The target is an NAD(P)H-dependent oxidoreductase from Bacteroidota.

Target sequence: MRKILAISGSTRHPSSNSNILQYISGLLPAGYIVDFFEDLDNLPHFNPDLDNAELPVAVADFRAKIATADGILICTPEYVFSLPGSLKNALEWCVSTTLLSHKNTGLVTASASGEKGHEQLLLIMKTLEARFTSETQLLIQGVRGKINPEGILTDASTAQQLKAFAMAFQELVESNG

Starting binder sequence: MSDEEKEREKERYRNRFERLLEEVDKNGLDDSFVSFLFRLFALQIRARYGDNPFFDRIIEELEKELEERKR

All structures here are generated by a model, and all effects on binding are predicted from them rather than measured.

Step 1 mutates Q to L at position 44, in the binder's second helix. Compared with the starting design, its predicted binding is far worse. Q44 lies against target L128 and hydrogen-bonds to its backbone, whereas the leucine variant cannot be placed reliably on the target. Leucine has no polar group to offer a backbone, so the lost hydrogen bond is a plausible cause. Q44 is retained.

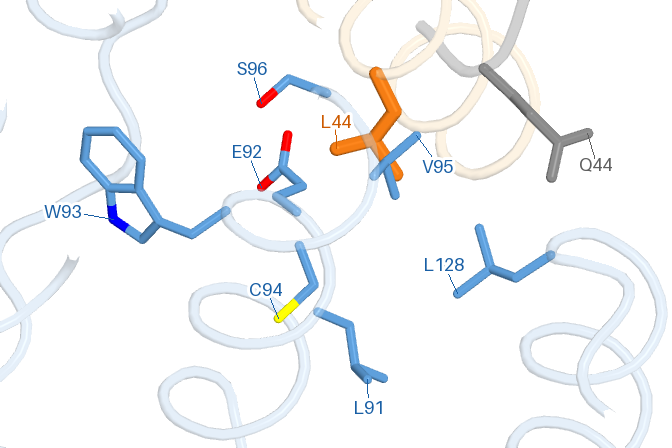
Q to L at position 44, overlaid on the earlier pose near target V95, S96 and L128, with the old side chain gray, the new one orange and target residues blue. The close-ups each come from a single predicted structure, whose polar contacts are dashed; the description keeps to bonds found in a majority of the models.

In step 2, introducing V to A at position 24, in the first helix, raises the predicted affinity. V24 has no consistent contact with the target, and A24 only grazes target L123. Elsewhere, binder F33 gains contact with L123, while Q44 loses its nonpolar contact with L128. The smaller side chain may let its neighbors settle around L123, an indirect benefit. This variant becomes the best design so far.

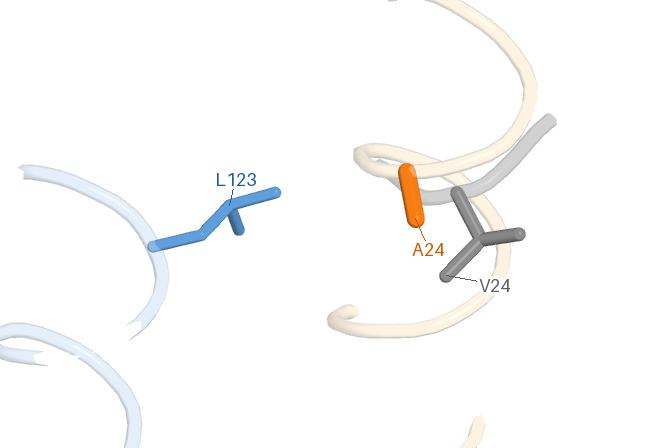
V to A at position 24, with target L123.

With F to W at position 36, in the second helix, the predicted association seems to hold in step 3. F36 rests against target K88 and I124. Tryptophan keeps both, adds contact with target E92 and hydrogen-bonds to it, as its ring NH allows. However, binder F33 loses target L123 and binder L40 loses I124, so the larger ring's gains may be offset by poorer packing nearby. The mutation is not adopted.

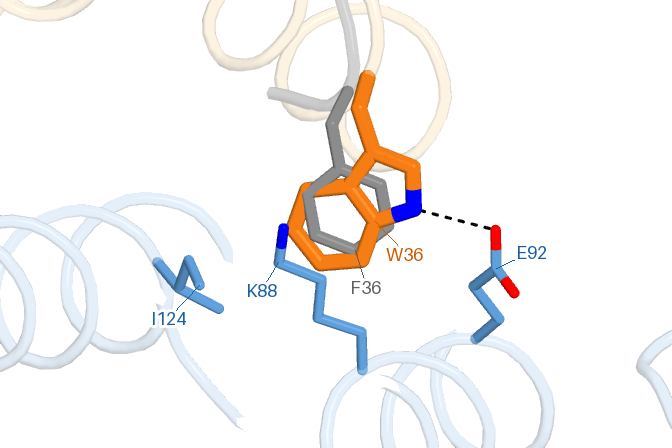
F to W at position 36, with target K88, E92 and I124.

Per the model, Q to E at position 44 in step 4 probably lowers affinity sharply. In the best design so far, Q44 hydrogen-bonds to the backbone of target T127; with glutamate, no dependable complex emerges. Glutamate has nearly the same shape, but it cannot donate a hydrogen bond to a backbone carbonyl and it brings a negative charge near target E129. Either could explain the decline, and Q44 stays.

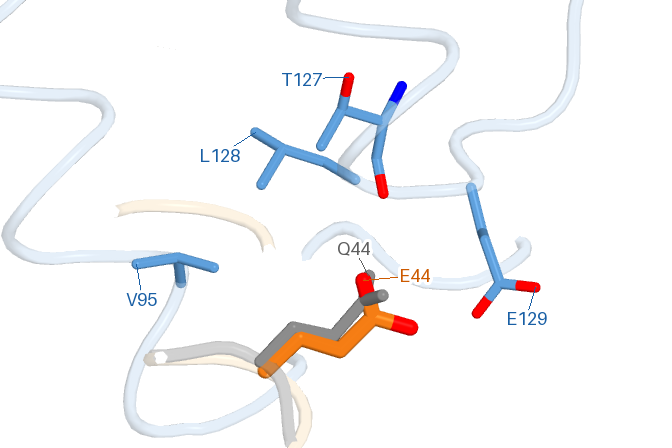
Q to E at position 44, overlaid on the earlier pose near target V95, T127, L128 and E129.

Step 5 places L to A at position 37, in the second helix, and predicted affinity falls far below that of the best design so far. L37 sits against target L123, I124 and T127, a largely nonpolar stretch of helix. The alanine variant has no well-defined binding position. A methyl group is presumably too short to cover this surface, and the leucine is kept.

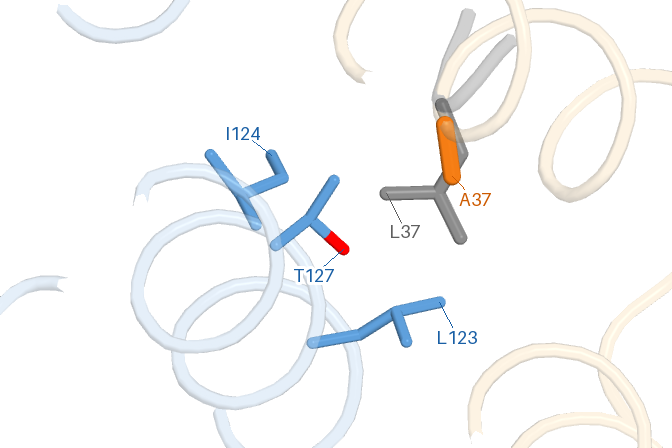
L to A at position 37, with target L123, I124 and T127.

Step 6 mutates G to E at position 28, in the loop between the binder's first two helices. Its predicted binding is judged worse than that of the best design so far. Both residues only brush target K116, and no salt bridge forms despite the opposite charges. The contacts do not explain the loss, although the loop may need a backbone shape that glycine adopts more easily. G28 remains.

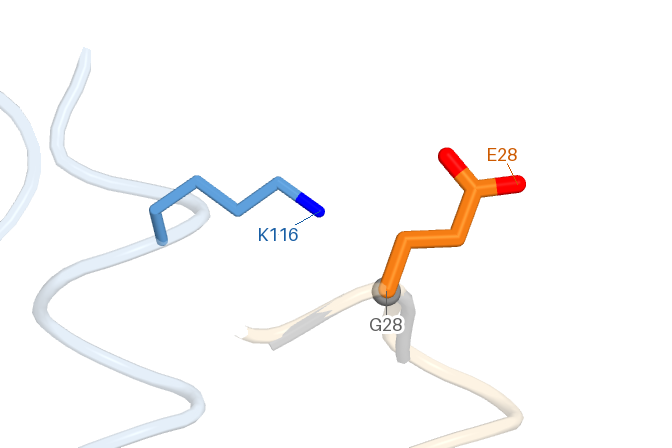
G to E at position 28, with target K116.

In step 7, introducing F to V at position 36 greatly lowers the predicted affinity. The phenylalanine contacts with target K88 and I124 give way to a complex too uncertain to interpret. Since tryptophan is tolerated here, the site appears to need a large side chain that reaches both I124 and the aliphatic stem of K88. Valine is nonpolar but short, and it also suits helices less well. It is discarded.

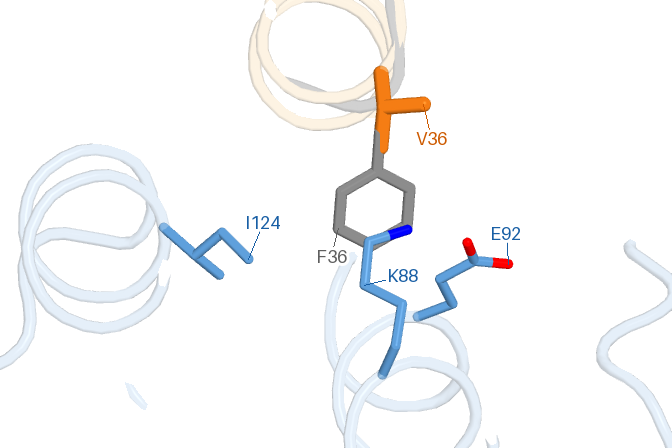
F to V at position 36, with target K88, E92 and I124.

With L to Q at position 29, in the same loop as G28, the predicted association seems to improve greatly in step 8. L29 merely rests against target Q120, whereas Q29 hydrogen-bonds to it. Binder Q44 also regains contact with target L128 and adds contact with E129. An amide can both donate and accept hydrogen bonds, which probably makes it a better partner than leucine for the target's glutamine. Q29 joins A24 in the best design so far.

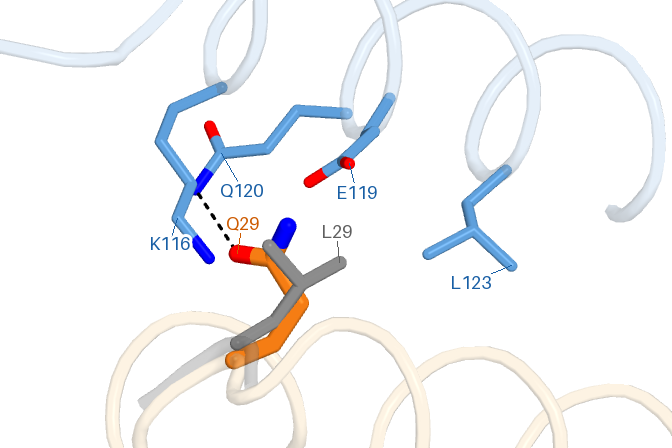
L to Q at position 29, with target K116, E119, Q120 and L123.

Per the model, F to E at position 36 in step 9 probably causes a large drop in affinity. F36 now contacts target K88, E92 and I124, while the glutamate variant finds no reliable fit. Pairing with K88 is conceivable, but glutamate gives up the aromatic surface and puts a negative charge beside E92. This agrees with the apparent need for a large ring, and F36 is retained.

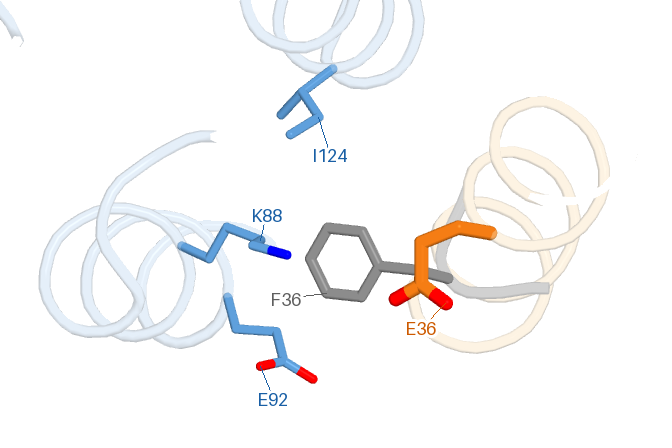
F to E at position 36, overlaid on the earlier pose near target K88, E92 and I124.

Step 10 places L to R at position 43, in the second helix, and predicted affinity is much reduced relative to the best design so far. L43 touches target F46 and V95, both nonpolar. With arginine, the model cannot settle on a complex. A long, charged side chain may be hard to accommodate there in this particular design, though no new contacts are available to confirm it. L43 stays.

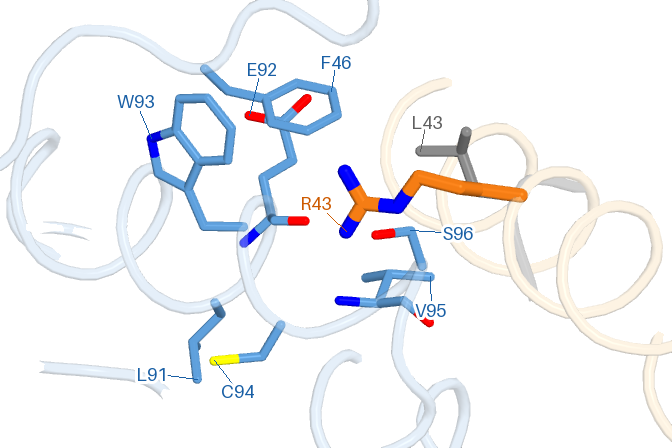
L to R at position 43, overlaid on the earlier pose near target F46, E92 and V95.

Step 11 mutates F to M at position 41, in the second helix. Against the best design so far, its predicted binding is worse. F41 lies against target T127, which methionine scarcely reaches. Binder L20 also loses target K126, and binder Q44 loses its nonpolar contact with L128. The decline may reflect these neighboring changes more than the loss of the ring itself. The mutation is set aside.

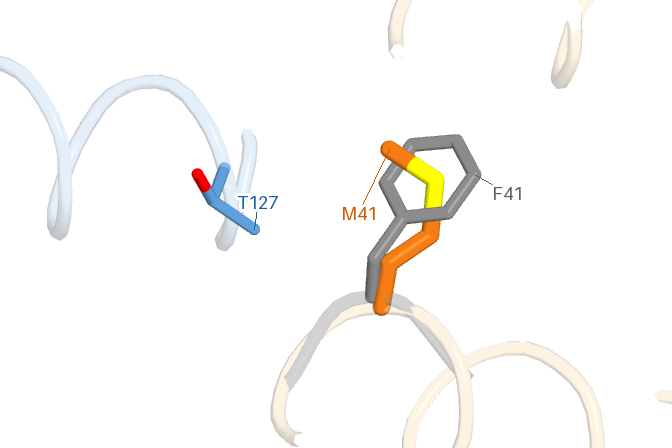
F to M at position 41, with target T127.

In step 12, introducing F to S at position 41 leaves the predicted affinity about the same. Serine also makes only glancing contact with target T127, but binder R16 gains contact with that residue. Meanwhile, binder L20 loses target K126, L40 loses target E92, and Q44 loses a hydrogen bond to the L128 backbone. R16 may partly compensate, but the contacts do not clearly explain why serine fares better than methionine. The ring appears dispensable, although without an improvement F41 is kept.

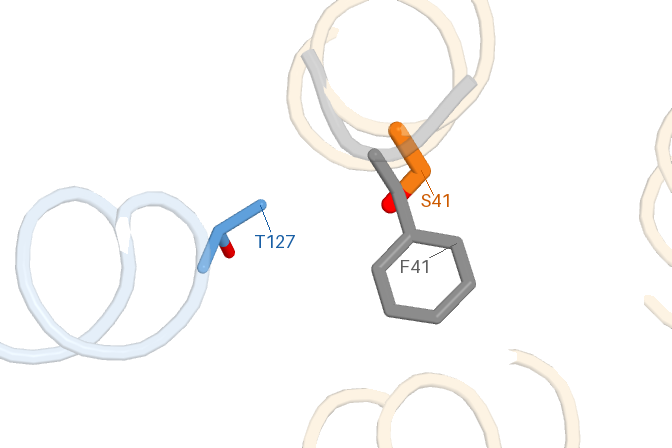
F to S at position 41, with target T127.

Step 13 combines R to L at position 16 with N to T at position 27, both in the first helix, and the predicted association seems to improve. R16 forms a salt bridge with target E129 and a hydrogen bond to the T127 backbone; L16 keeps only a nonpolar contact with E129. Binder T27 preserves the contact of N27 with target E119 but drops a backbone hydrogen bond with K116.

The rest of the interface shifts as well. Binder Q29 reaches target L123, L40 trades target E92 for V95, and Q44 hydrogen-bonds to the V95 backbone, while F41 loses target T127 and L43 loses target F46. This reseating may outweigh the lost polar contacts, but neither mutation can be credited alone. Both are carried into the best design so far.

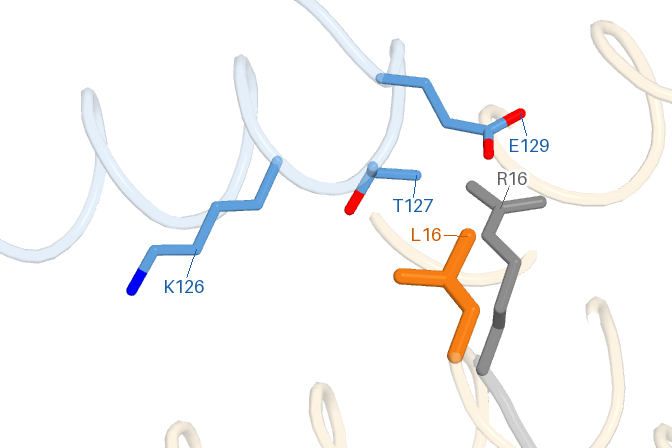
R to L at position 16, with target K126, T127 and E129.

Per the model, Q to I at position 44 in step 14 probably lowers affinity by a wide margin. Q44 now hydrogen-bonds to the backbone of target V95 and T97 and touches L128; isoleucine keeps only the L128 contact. Binder L40 shifts from target V95 and I124 to L128, F41 regains target T127, and A47 loses target T97. Nonpolar contact alone appears insufficient to replace the amide, so Q44 remains.

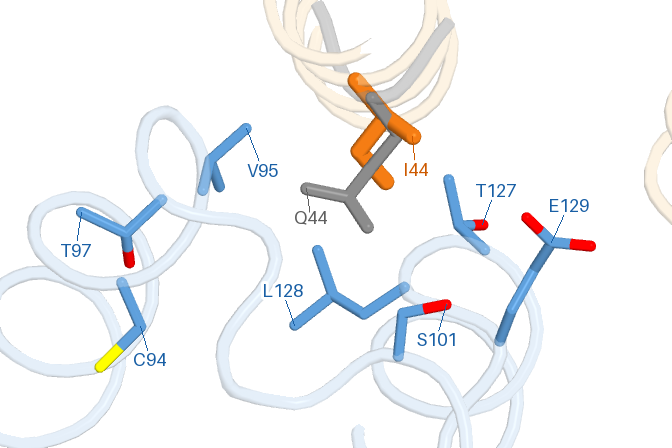
Q to I at position 44, with target V95, T97 and L128.

Step 15 pairs R to S at position 12, in the first helix, with L to F at position 37, and predicted affinity drops far below that of the best design so far. R12 forms a salt bridge with target E129, and L37 contacts target L123 and I124. The double variant yields no trustworthy complex. Serine removes the positive charge and phenylalanine may crowd the leucine's site, but their effects cannot be separated. Neither is kept.

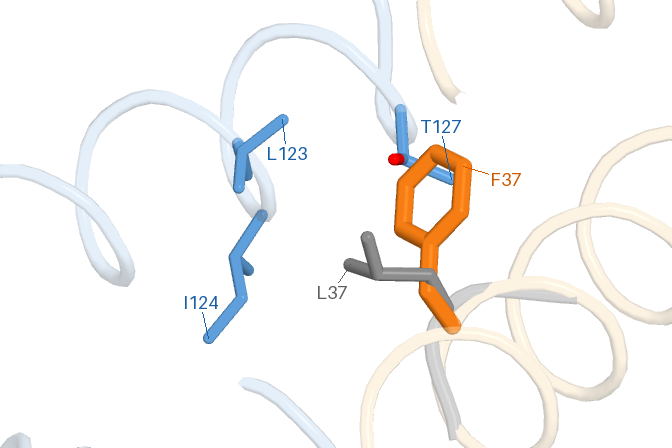
L to F at position 37, overlaid on the earlier pose near target L123, I124 and T127.

Step 16 mutates F to N at position 55, in the third helix. Its predicted binding is judged far worse than that of the best design so far. Neither residue has a lasting contact with the target. Even so, binder Q44 exchanges its hydrogen bonds to the backbone of target V95 and T97 for one to T127, and L40 loses V95. Binder F41 and L43 regain target T127 and F46, respectively. F55 may support the binder's own core and so help position the second helix. It is retained.

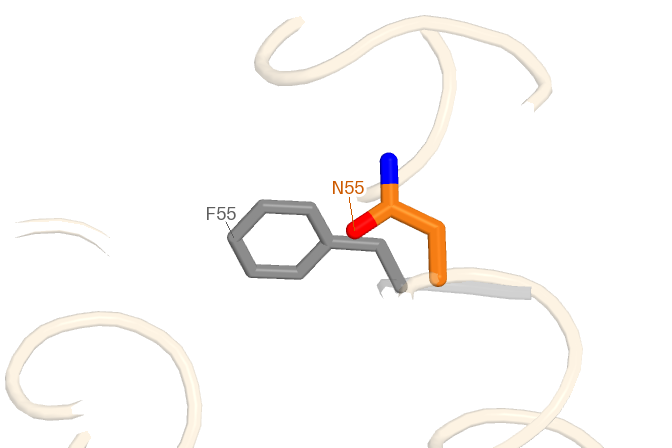
F to N at position 55, with the old binder overlaid on the new pose and no target residue close enough to draw.

In step 17, introducing Q to L at position 44, this time into the current best design, lowers the predicted affinity steeply. Q44 bonds to the backbone of target V95 and T97 and touches L128, whereas the leucine variant again cannot be positioned with any certainty. The backbone partners of Q44 differ between designs, but every replacement tried lacks a side-chain hydrogen-bond donor, which likely explains their shared outcome. Q44 stays.

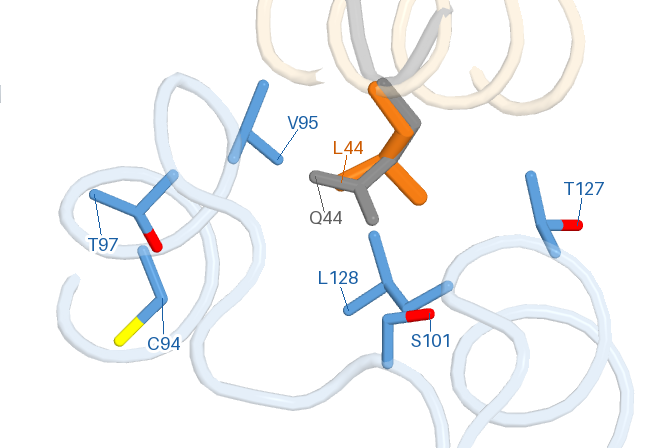
Q to L at position 44, overlaid on the earlier pose near target V95, T97 and L128.

With L to R at position 43, now alongside L16 and T27, the predicted association seems to hold in step 18. L43 touches only target V95. Arginine keeps that contact, reaches target F46, and forms both a salt bridge with E92 and a hydrogen bond to its backbone. The contrast with step 10 suggests that the shifted interface now accommodates it. The new bonds may only repay the cost of partly burying a charge, and the mutation is not adopted.

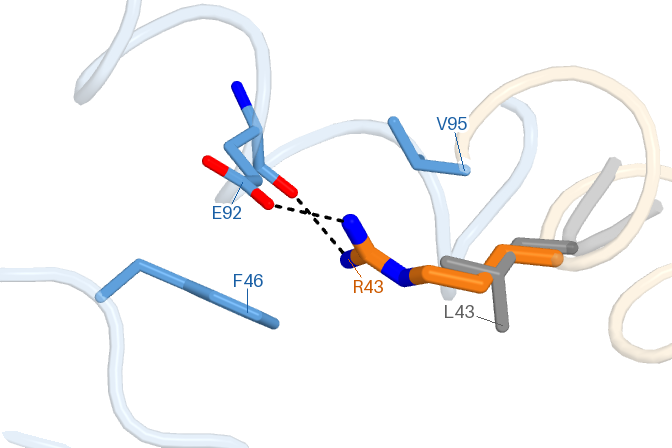
L to R at position 43, with target F46, E92 and V95.

The best design overall is that of step 13, carrying L16, A24, T27 and Q29. Its interface is modelled with confidence, and it is predicted to bind far better than the starting design.

Final binder sequence: MSDEEKEREKERYRNLFERLLEEADKTGQDDSFVSFLFRLFALQIRARYGDNPFFDRIIEELEKELEERKR

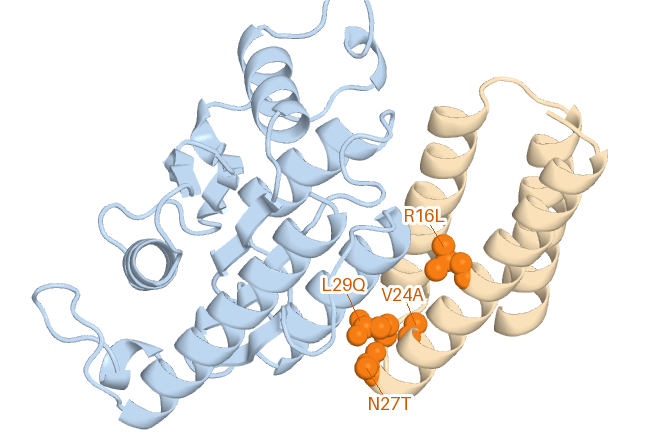
The final complex, with the target pale blue, the binder pale orange and the side chains that differ from the start as orange spheres.

For this target, the predictions favor a binder helix that lays F33, F36, L37 and L40 across the surface around target L123, I124 and V95. Position 36 prefers a large aromatic residue over valine or glutamate, and position 37 prefers leucine over alanine. Position 44 calls for glutamine, whose amide bonds to the target backbone; leucine, isoleucine and glutamate are all strongly disfavored.

Around this center, the predictions favor glutamine at binder position 29, facing target Q120, and alanine over valine at 24. L16 and T27 are supported only as a pair. Binder R12 and R48 form salt bridges with target E129, and E23 with target K126, though none is tested alone. Position 41 tolerates serine but less so methionine, and arginine at 43 depends on its surroundings. Glutamate at 28 and asparagine at 55 are best avoided, probably because residues with little or no target contact still shape the binder.